Reading a Nanobody Interface on Glycine Cleavage System Protein H

A tyrosine on a helix is the landmark of this site. It belongs to the target, glycine cleavage system protein H from Lactobacillaceae, and several side chains of a nanobody gather around it. Every structure here is modelled, and every verdict on binding is computed from such models; nothing was measured.

Target sequence: MINMAGTIDDSRYFWKARATDGNFRIGLSDAAREEFGEISSVTFSTSDKEIRDGHDFLTLESPNTVSDTTVLHSPESGEVVRFHTELLYQPDLINSADRNKNWIVEVY

Starting nanobody: QVQLQESGGGLVQPGGSLRLSCAASGSISSFNAVGWYRQPPGKQREWVATILNSGEIIYADSVKGRFAISRDNAKNTVYLQMNDLKPEDTAVYYCNAVKGLRRSWGQGTQVTVSS

The two are predicted to dock like this:
């Protein structure tokens, strides 16, 4: 987890795509689901106004990690349009392969 | 700060029933969602059920048809009726409330299903 730059690159765990409103969505990739298995909770570990490349972004609870809890770091910097707050109370959404369900944040 | 207090856990035989309660120190109508999670022995915590402010209810597949979540806004209480209990339902059950990006947890109540 430690690197010489002090920055952790978790970008492989996320996808990015243009949303229908012209903004961009970031969501959980197939690689993340394969690595972490069934995620039982999602908590946002960032400010409610912006994400910052390499900074804390999500905390996941999952059985397939060395620890039951994993902190993932943002794959980019950006201004938040909205978070997918349903993930806080309906975690089965993040476990879906459907990008309309497993998205995390929308950014400008 | 809203505090959440679970109650109603205990020891029950397979096939039995229990009703859990989650009492909030403030208005539960102010939350986007209130729900239940559980942590089986030696395993991570897992989601069980959620009731949204709208009244919409969502269940994990493992409990559908056996568990029923409900609420009483006047008493600031959410309930989990658990029927047809199985040994695999043994866990500490936690109440959880969500407002905005934040969540609050209760202290948990132990449910043990054993013959």
């Amino acid at each position: 987890m430690i690197n010489m730059a002090g920055t952790i690159d978790d970008s492989r765990y996320f996808w990015k795509a243009r949303a229908t409103d012209g903004n961009f969505r970031i969501g959980l990739s197939d690689a993340a689901r394969e690595e972490f298995g069934e995620i039982s909770s999602v908590t946002f570990s960032t400010s409610d106004k912006e994400i910052r490349d390499g900074h804390d972004f999500l905390t996941l609870e999952s059985p397939n990690t060395v620890s039951d809890t994993t902190v993932l770091h943002s794959p980019e910097s950006g201004e938040v349009v909205r978070f997918h707050t349903e993930l806080l109370y309906q975690p089965d959404l993040i476990n879906s392969a459907d990008r309309n369900k497993n998205w995390i944040v929308e950014v400008y | 700060q809203v505090q959440l207090q679970e109650s109603g856990g205990g020891l029950v035989q397979p096939g039995g029933s229990l009703r859990l309660s989650c009492a909030a120190s403030g208005s539960i109508s102010s939350f986007n969602a209130v729900g239940w999670y559980r942590q089986p022995p030696g395993k991570q915590r897992e989601w069980v059920a959620t009731i949204l402010n709208s009244g919409e209810i969502i269940y994990a597949d493992s409990v559908k048809g056996r568990f029923a979540i409900s609420r009483d806004n006047a008493k600031n209480t959410v309930y989990l009726q658990m029927n047809d209990l199985k040994p695999e339902d043994t866990a500490v059950y936690y109440c959880n409330a969500v407002k905005g990006l934040r969540r609050s947890w209760g202290q948990g109540t132990q449910v043990t299903v054993s013959s």

Residues are numbered sequentially along each chain. The landmark is the target's Tyr89. In the starting model, the binder's Ala33 (CDR1), Thr50 and Leu52 (CDR2) and Val98 (CDR3) all rest against it, and Thr50 also hydrogen-bonds to its backbone. Nearby, the binder's Leu101 (CDR3) fills a greasy patch formed by the target's Phe44 and Phe83, and the binder's Arg103 (CDR3) hydrogen-bonds to the backbone of the target's Val42 and Leu88. The framework helps too: the binder's Arg45 forms a salt bridge with the target's Glu61. Each variant below is compared with the baseline, the best design so far.

1. Q: Suppose E56R (CDR2) and V98I (CDR3) were present together. Would this binder become a poorer binder of the target?
A: No, a better one, by prediction. Glu56 has no lasting contact, while Arg56 comes lightly against the target's Glu86. Ile98 keeps Val98's neighbours, the target's Leu88 and Tyr89. Opposite charges at position 56 probably help, but the pair cannot be split. Both mutations join the baseline.

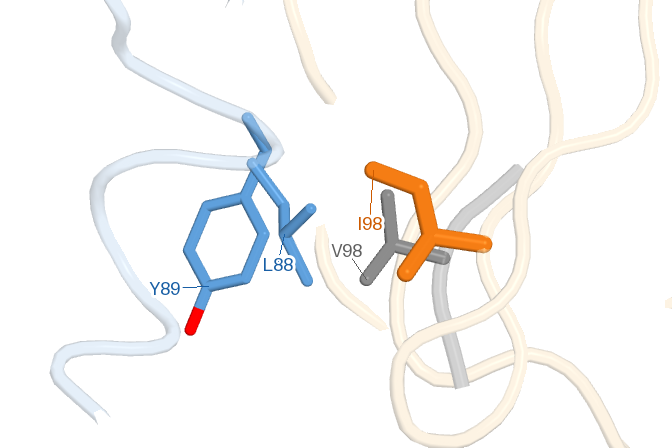
V98I in the binder, with the old side chain gray, the new one orange and the target's Leu88 and Tyr89 blue. The close-ups each come from a single predicted structure, whose polar contacts are dashed; some don't hold up in repeat predictions, and the text doesn't count them.

2. Q: I would like to ask, if you don't mind, whether T50A plus L52V, both in CDR2, is bad news for the binding of the binder.
A: Yes, bad news, the model predicts. Thr50 hydrogen-bonds to the backbone of the target's Tyr89 and rests on its side; Ala50 only brushes it. Val52 still lies against Tyr89, as Leu52 does. Alanine's side chain cannot hydrogen-bond, a likely cost, though two mutations changed at once. The baseline stands.

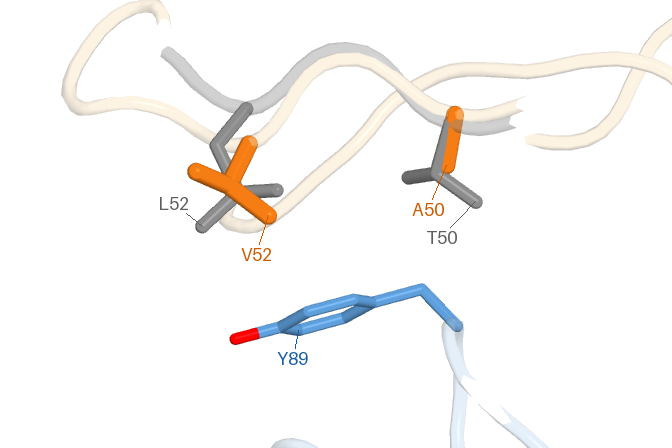
T50A and L52V in the binder, beside the target's Tyr89.

3. Q: How should the variant with A33F (CDR1) and L52M (CDR2) be ranked against the baseline in binding the target?
A: Far below it, by prediction. In the baseline both positions rest on the target's Tyr89. With Phe33 and Met52 the model finds no placement it trusts, so there are no new contacts to interpret. Phenylalanine is much bulkier than alanine and may crowd the site, but Met52 could share the blame. The baseline is unchanged.

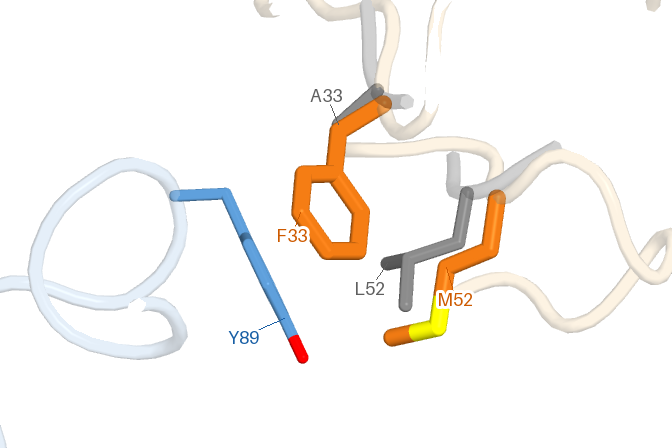
A33F and L52M in the binder, beside the target's Tyr89.

4. Q: I only have budget for variants that improve binding. Does A33V (CDR1) with L101F (CDR3) qualify?
A: It doesn't; predicted binding drops sharply. Val33 still sits on the target's Tyr89. Phe101 keeps Leu101's neighbours, the target's Phe44, Ser47 and Phe83, and adds Thr46 and Thr85. Elsewhere, the binder's Arg103 no longer lies against the target's Leu88. That loss looks too small to explain so large a fall. The baseline stays put.

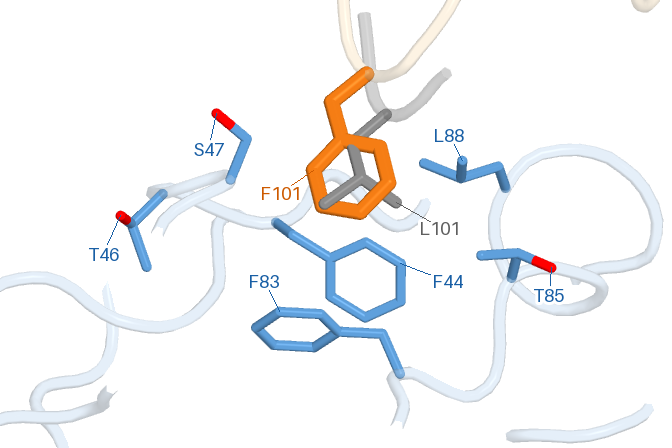
L101F in the binder, near the target's Phe44, Thr46, Ser47, Phe83, Thr85 and Leu88.

5. Q: We would like to know, if possible, whether the variant with I98F and L101W, both in CDR3, should be considered a downgrade from the baseline.
A: Yes, a downgrade, by prediction. Phe98 keeps the target's Leu88 and Tyr89, and Trp101 spreads from Phe44, Ser47 and Phe83 onto Thr46 and Thr85. Meanwhile, the binder's Arg103 loses both its hydrogen bond to the Leu88 backbone and its contact with that side chain. The larger rings may be displacing it; which one matters is unresolved. Neither is kept.

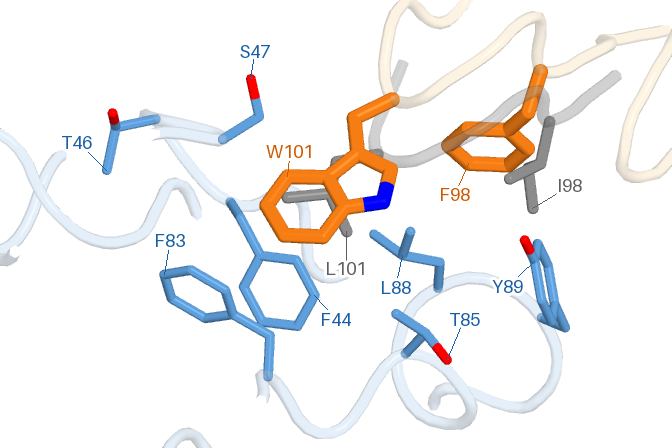
I98F and L101W in the binder, near the target's Phe44, Thr46, Ser47, Phe83, Thr85, Leu88 and Tyr89.

6. Q: Suppose G100I and R103N, both in CDR3, were present. Would this binder become a poorer binder of the target?
A: Yes, a poorer one, the model predicts. Ile100 settles on the target's Leu88, which Gly100 only grazes. Arg103, however, hydrogen-bonds to Thr43 and to the backbone of Val42 and Leu88 on the target, and Asn103 keeps none of these bonds. The binder's Leu101 also leaves the target's Phe44 and Phe83. Asparagine is shorter and uncharged, a plausible handicap, but Ile100 may contribute. The baseline holds.

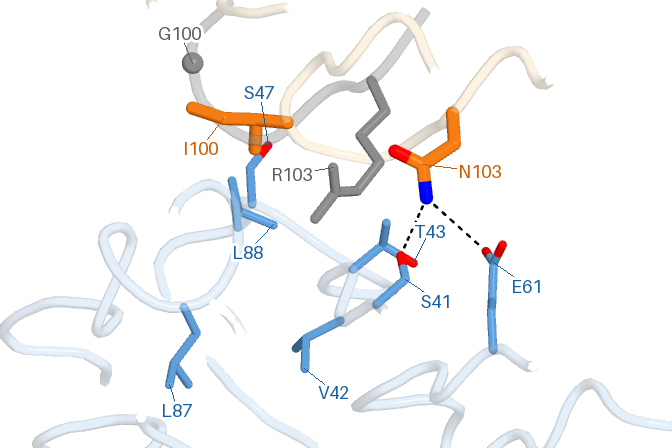
G100I and R103N in the binder, near the target's Ser41, Val42, Thr43, Ser47, Glu61, Leu87 and Leu88.

7. Q: I would like to ask, if you don't mind, whether L52V (CDR2), on its own this time, is bad news for the binding of the binder.
A: No, it's good news, by prediction. Leu52 and Val52 both rest on the target's Tyr89, so the contacts do not explain the gain; valine's smaller size may simply suit the spot. Seen alone, L52V also shifts suspicion for the earlier T50A pair towards T50A. Val52 joins the baseline.

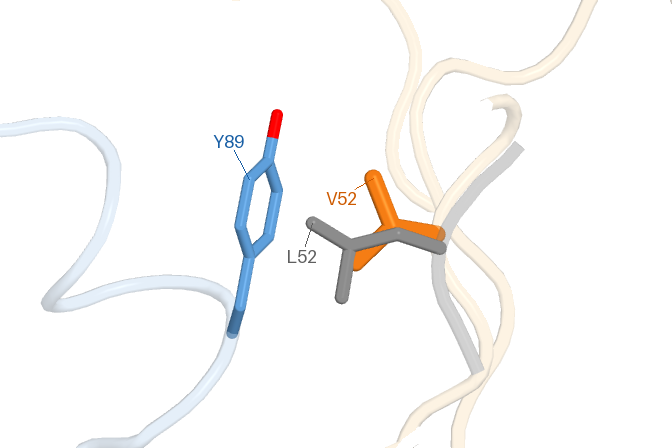
L52V in the binder, beside the target's Tyr89.

8. Q: How should the variant with N32D (CDR1) and L101I (CDR3) be ranked against the baseline in binding the target?
A: Above it, by prediction. Asp32 grazes the target's Tyr89 just as Asn32 does. Ile101 stays on the target's Phe44 and Phe83 but trades Ser47 for Asp48. The binder's Arg102 gains a salt bridge with Asp48 and a hydrogen bond to the Thr46 backbone, while Arg103 gives up Leu88. The new pairing of opposite charges may outweigh that loss, though credit stays shared. Both mutations are carried forward.

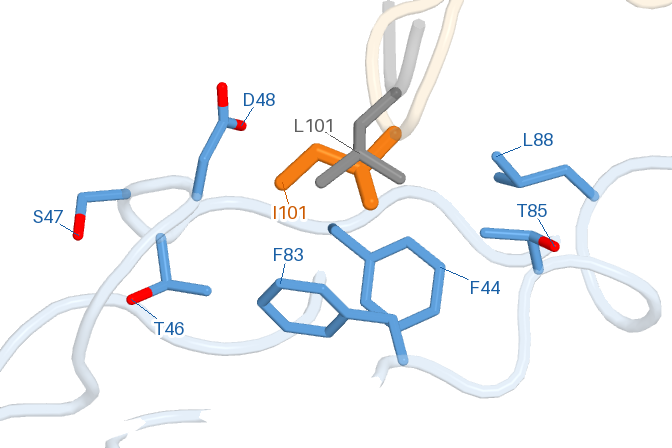
L101I in the binder, near the target's Phe44, Thr46, Ser47, Asp48, Phe83, Thr85 and Leu88.

9. Q: I only have budget for variants that improve binding. Does I101Y with R103N, both in CDR3, qualify?
A: It doesn't; predicted binding falls a long way. Tyr101 keeps the target's Phe44, Asp48 and Phe83 and adds Thr85. Asn103 loses Arg103's hydrogen bond to the Val42 backbone, and the binder's Arg102 loses its links to Asp48 and Thr46. Losing a charge pair probably hurts, but neither mutation can be singled out. The baseline remains.

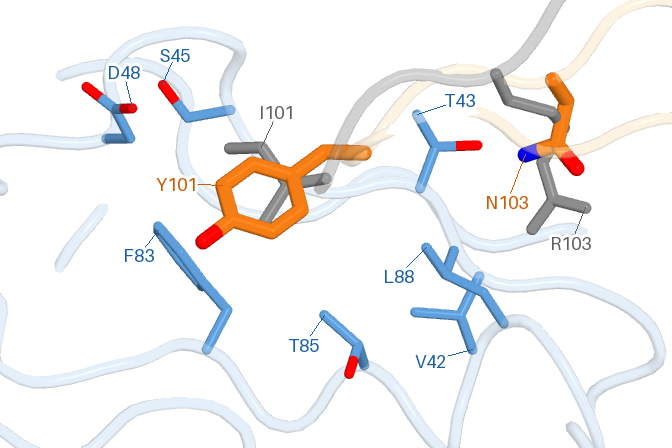
I101Y and R103N in the binder, near the target's Val42, Thr43, Ser45, Asp48, Phe83, Thr85 and Leu88.

10. Q: We would like to know, if possible, whether the variant with F31L (CDR1) and G100D (CDR3) should be considered a downgrade from the baseline.
A: No, essentially a lateral move, by prediction. Neither Phe31 nor Leu31 holds any lasting contact, and Asp100, like Gly100, only skims the target's Thr85 and Leu88. The binder's Arg103 regains Leu88, with no predicted benefit overall. Positions with so little contact may simply have little to lose. The baseline is kept as it was.

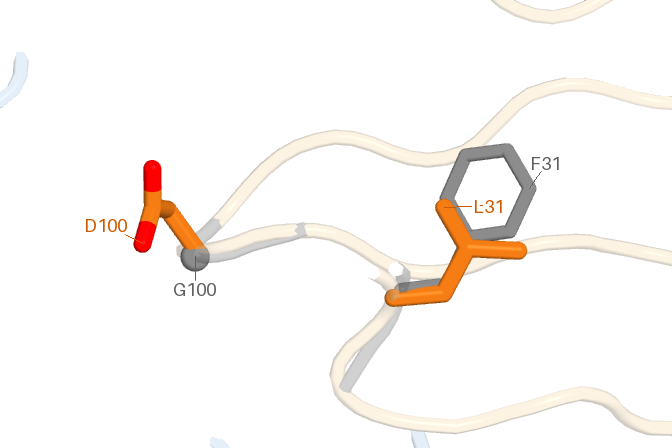
F31L and G100D in the binder, with no target residue close enough to be drawn.

11. Q: Suppose T50V (CDR2) and I101F (CDR3) were present. Would this binder become a poorer binder of the target?
A: Yes, a far poorer one, the model predicts. Val50 still lies on the target's Tyr89 but loses Thr50's hydrogen bond to its backbone. Phe101 keeps Phe44 and Phe83 and exchanges Asp48 for Thr46, Ser47 and Thr85, while the binder's Arg102 again loses its links to Asp48 and Thr46. Valine has no polar group to replace threonine's, which probably costs something, but the shares are unknown. Neither mutation stays.

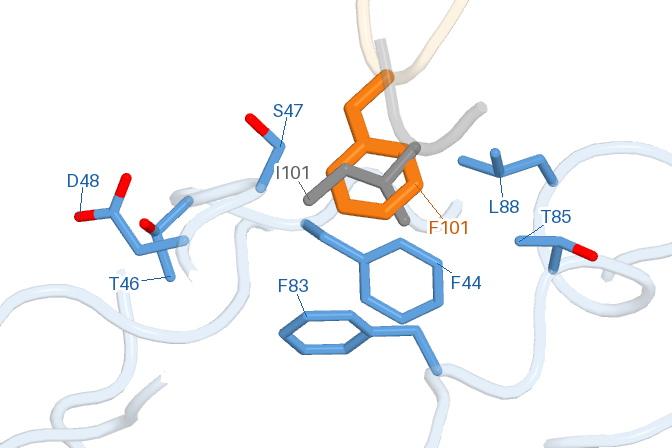
I101F in the binder, near the target's Phe44, Thr46, Ser47, Asp48, Phe83, Thr85 and Leu88.

12. Q: I would like to ask, if you don't mind, whether R56M (CDR2) with G100T (CDR3) is bad news for the binding of the binder.
A: Yes, very bad news, by prediction. In the present baseline Arg56 forms a full salt bridge with the target's Glu86; Met56 has no lasting contact. Thr100 merely skims Thr85 and Leu88, as Gly100 does. Uncharged methionine cannot replace the salt bridge, the likeliest reason, though G100T is not cleared. The baseline stands.

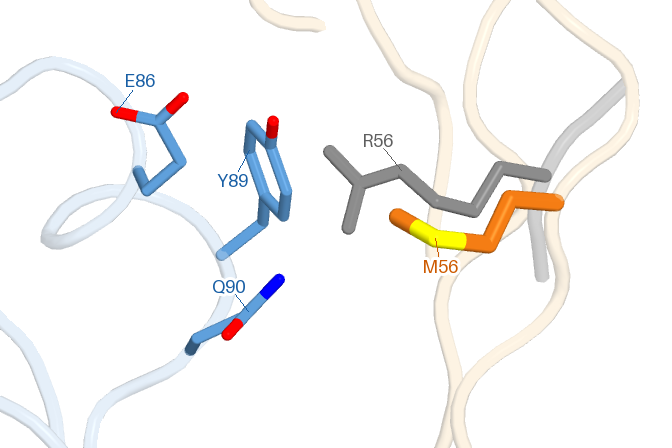
R56M in the binder, near the target's Glu86, Tyr89 and Gln90.

13. Q: How should the I98L variant (CDR3) be ranked against the baseline in binding the target?
A: Below it, by prediction. Leu98 rests on the same target residues as Ile98, Leu88 and Tyr89. Around it, the binder's Ile101 swaps Asp48 for Thr46, and its Tyr37 and Gln44 let go of Ser41 and the side of Ser40. The two side chains are equally greasy and equal in size, so shape may matter, but the contacts do not settle it. Ile98 is retained.

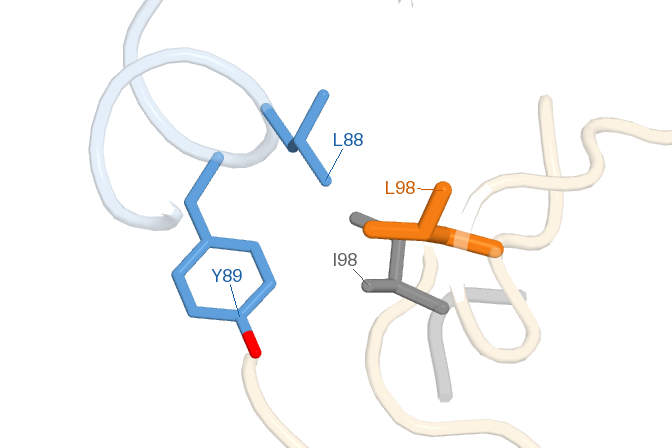
I98L in the binder, beside the target's Leu88 and Tyr89.

14. Q: I only have budget for variants that improve binding. Does R56E (CDR2) with G100N (CDR3) qualify?
A: It doesn't; predicted binding falls heavily. Arg56's salt bridge with the target's Glu86 disappears and Glu56 finds no lasting contact. Asn100 adds only a faint touch on Asp48, while the binder's Arg102 loses its salt bridge with that residue. Like charges repel, so glutamate near Glu86 is a probable problem, with G100N a possible accomplice. The baseline is untouched.

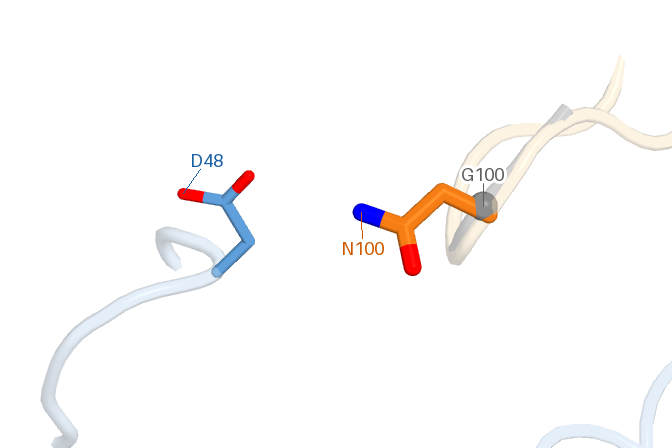
G100N in the binder, near the target's Asp48.

15. Q: We would like to know, if possible, whether the variant with R56L (CDR2) and R103K (CDR3) should be considered a downgrade from the baseline.
A: Yes, a steep downgrade, by prediction. Leu56 loses the salt bridge with the target's Glu86. Lys103 keeps the hydrogen bond to the Val42 backbone and adds contacts with Ser41 and Leu88, yet the binder's Arg102 loses its salt bridge with Asp48. Leucine's lack of charge is the likelier fault, but the pair stays unresolved. Both arginines remain.

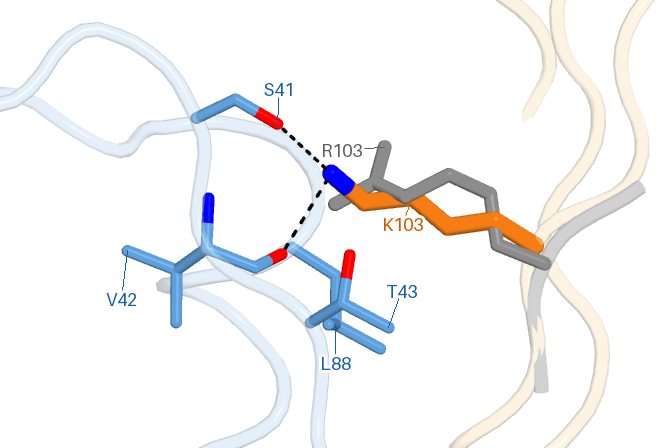
R103K in the binder, near the target's Ser41, Val42, Thr43 and Leu88.

16. Q: Suppose T50I and R56K, both in CDR2, were present. Would this binder become a poorer binder of the target?
A: Yes, a poorer one, the model predicts. Ile50 rests on the target's Tyr89 and Pro91 but loses the hydrogen bond to the Tyr89 backbone. Lys56 only skims Gln90 and misses the salt bridge with Glu86. Lysine is positive like arginine, so charge alone seems insufficient here, though T50I may carry part of the loss. The baseline keeps Thr50 and Arg56.

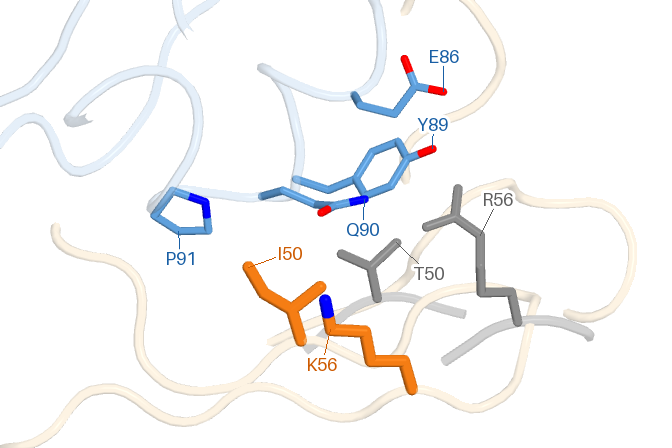
T50I and R56K in the binder, near the target's Glu86, Tyr89, Gln90 and Pro91.

The overall best is therefore the baseline carrying N32D, L52V, E56R, V98I and L101I, predicted to bind far better than the starting nanobody.

Best design: QVQLQESGGGLVQPGGSLRLSCAASGSISSFDAVGWYRQPPGKQREWVATIVNSGRIIYADSVKGRFAISRDNAKNTVYLQMNDLKPEDTAVYYCNAIKGIRRSWGQGTQVTVSS

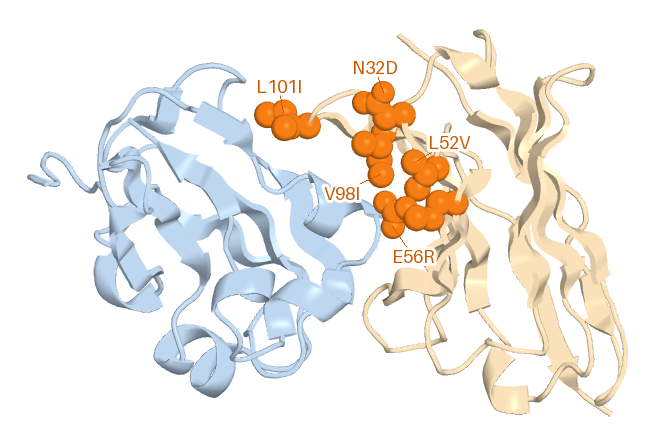
The whole complex, target pale blue and binder pale orange, with the side chains that differ from the start as orange spheres.

What does this target want from a binder? Around its Tyr89, the predictions favor compact side chains: alanine at binder position 33, valine at 52 and isoleucine at 98. Of these, only L52V and I98L were tried alone; the case against bulk at 33 and 98 rests on paired mutations. Position 50 appears to need threonine, which both touches Tyr89 and hydrogen-bonds to its backbone. Alanine, valine and isoleucine all lose that bond and all fare worse, each alongside another mutation.

The target's acidic residues call for arginine. At position 56 it pairs with Glu86, and methionine, glutamate, leucine and lysine all do worse in company. Arg102 pairs with Asp48 in the best model, though it was never itself mutated. Arg103 reaches the Val42 backbone, and variants replacing it lose ground, again always in pairs. Arg45, also never changed, holds Glu61 from the framework.

Against the target's Phe44 and Phe83, the predictions favor isoleucine at position 101, with its credit shared with N32D. Phenylalanine, tryptophan and tyrosine there touch more of the target yet accompany losses, so more contact is not by itself a better interface. Position 100 offers no demonstrated gain. The safest course the predictions suggest is to keep the Tyr89 cluster compact, keep Thr50 and the arginines, and avoid large rings at 101.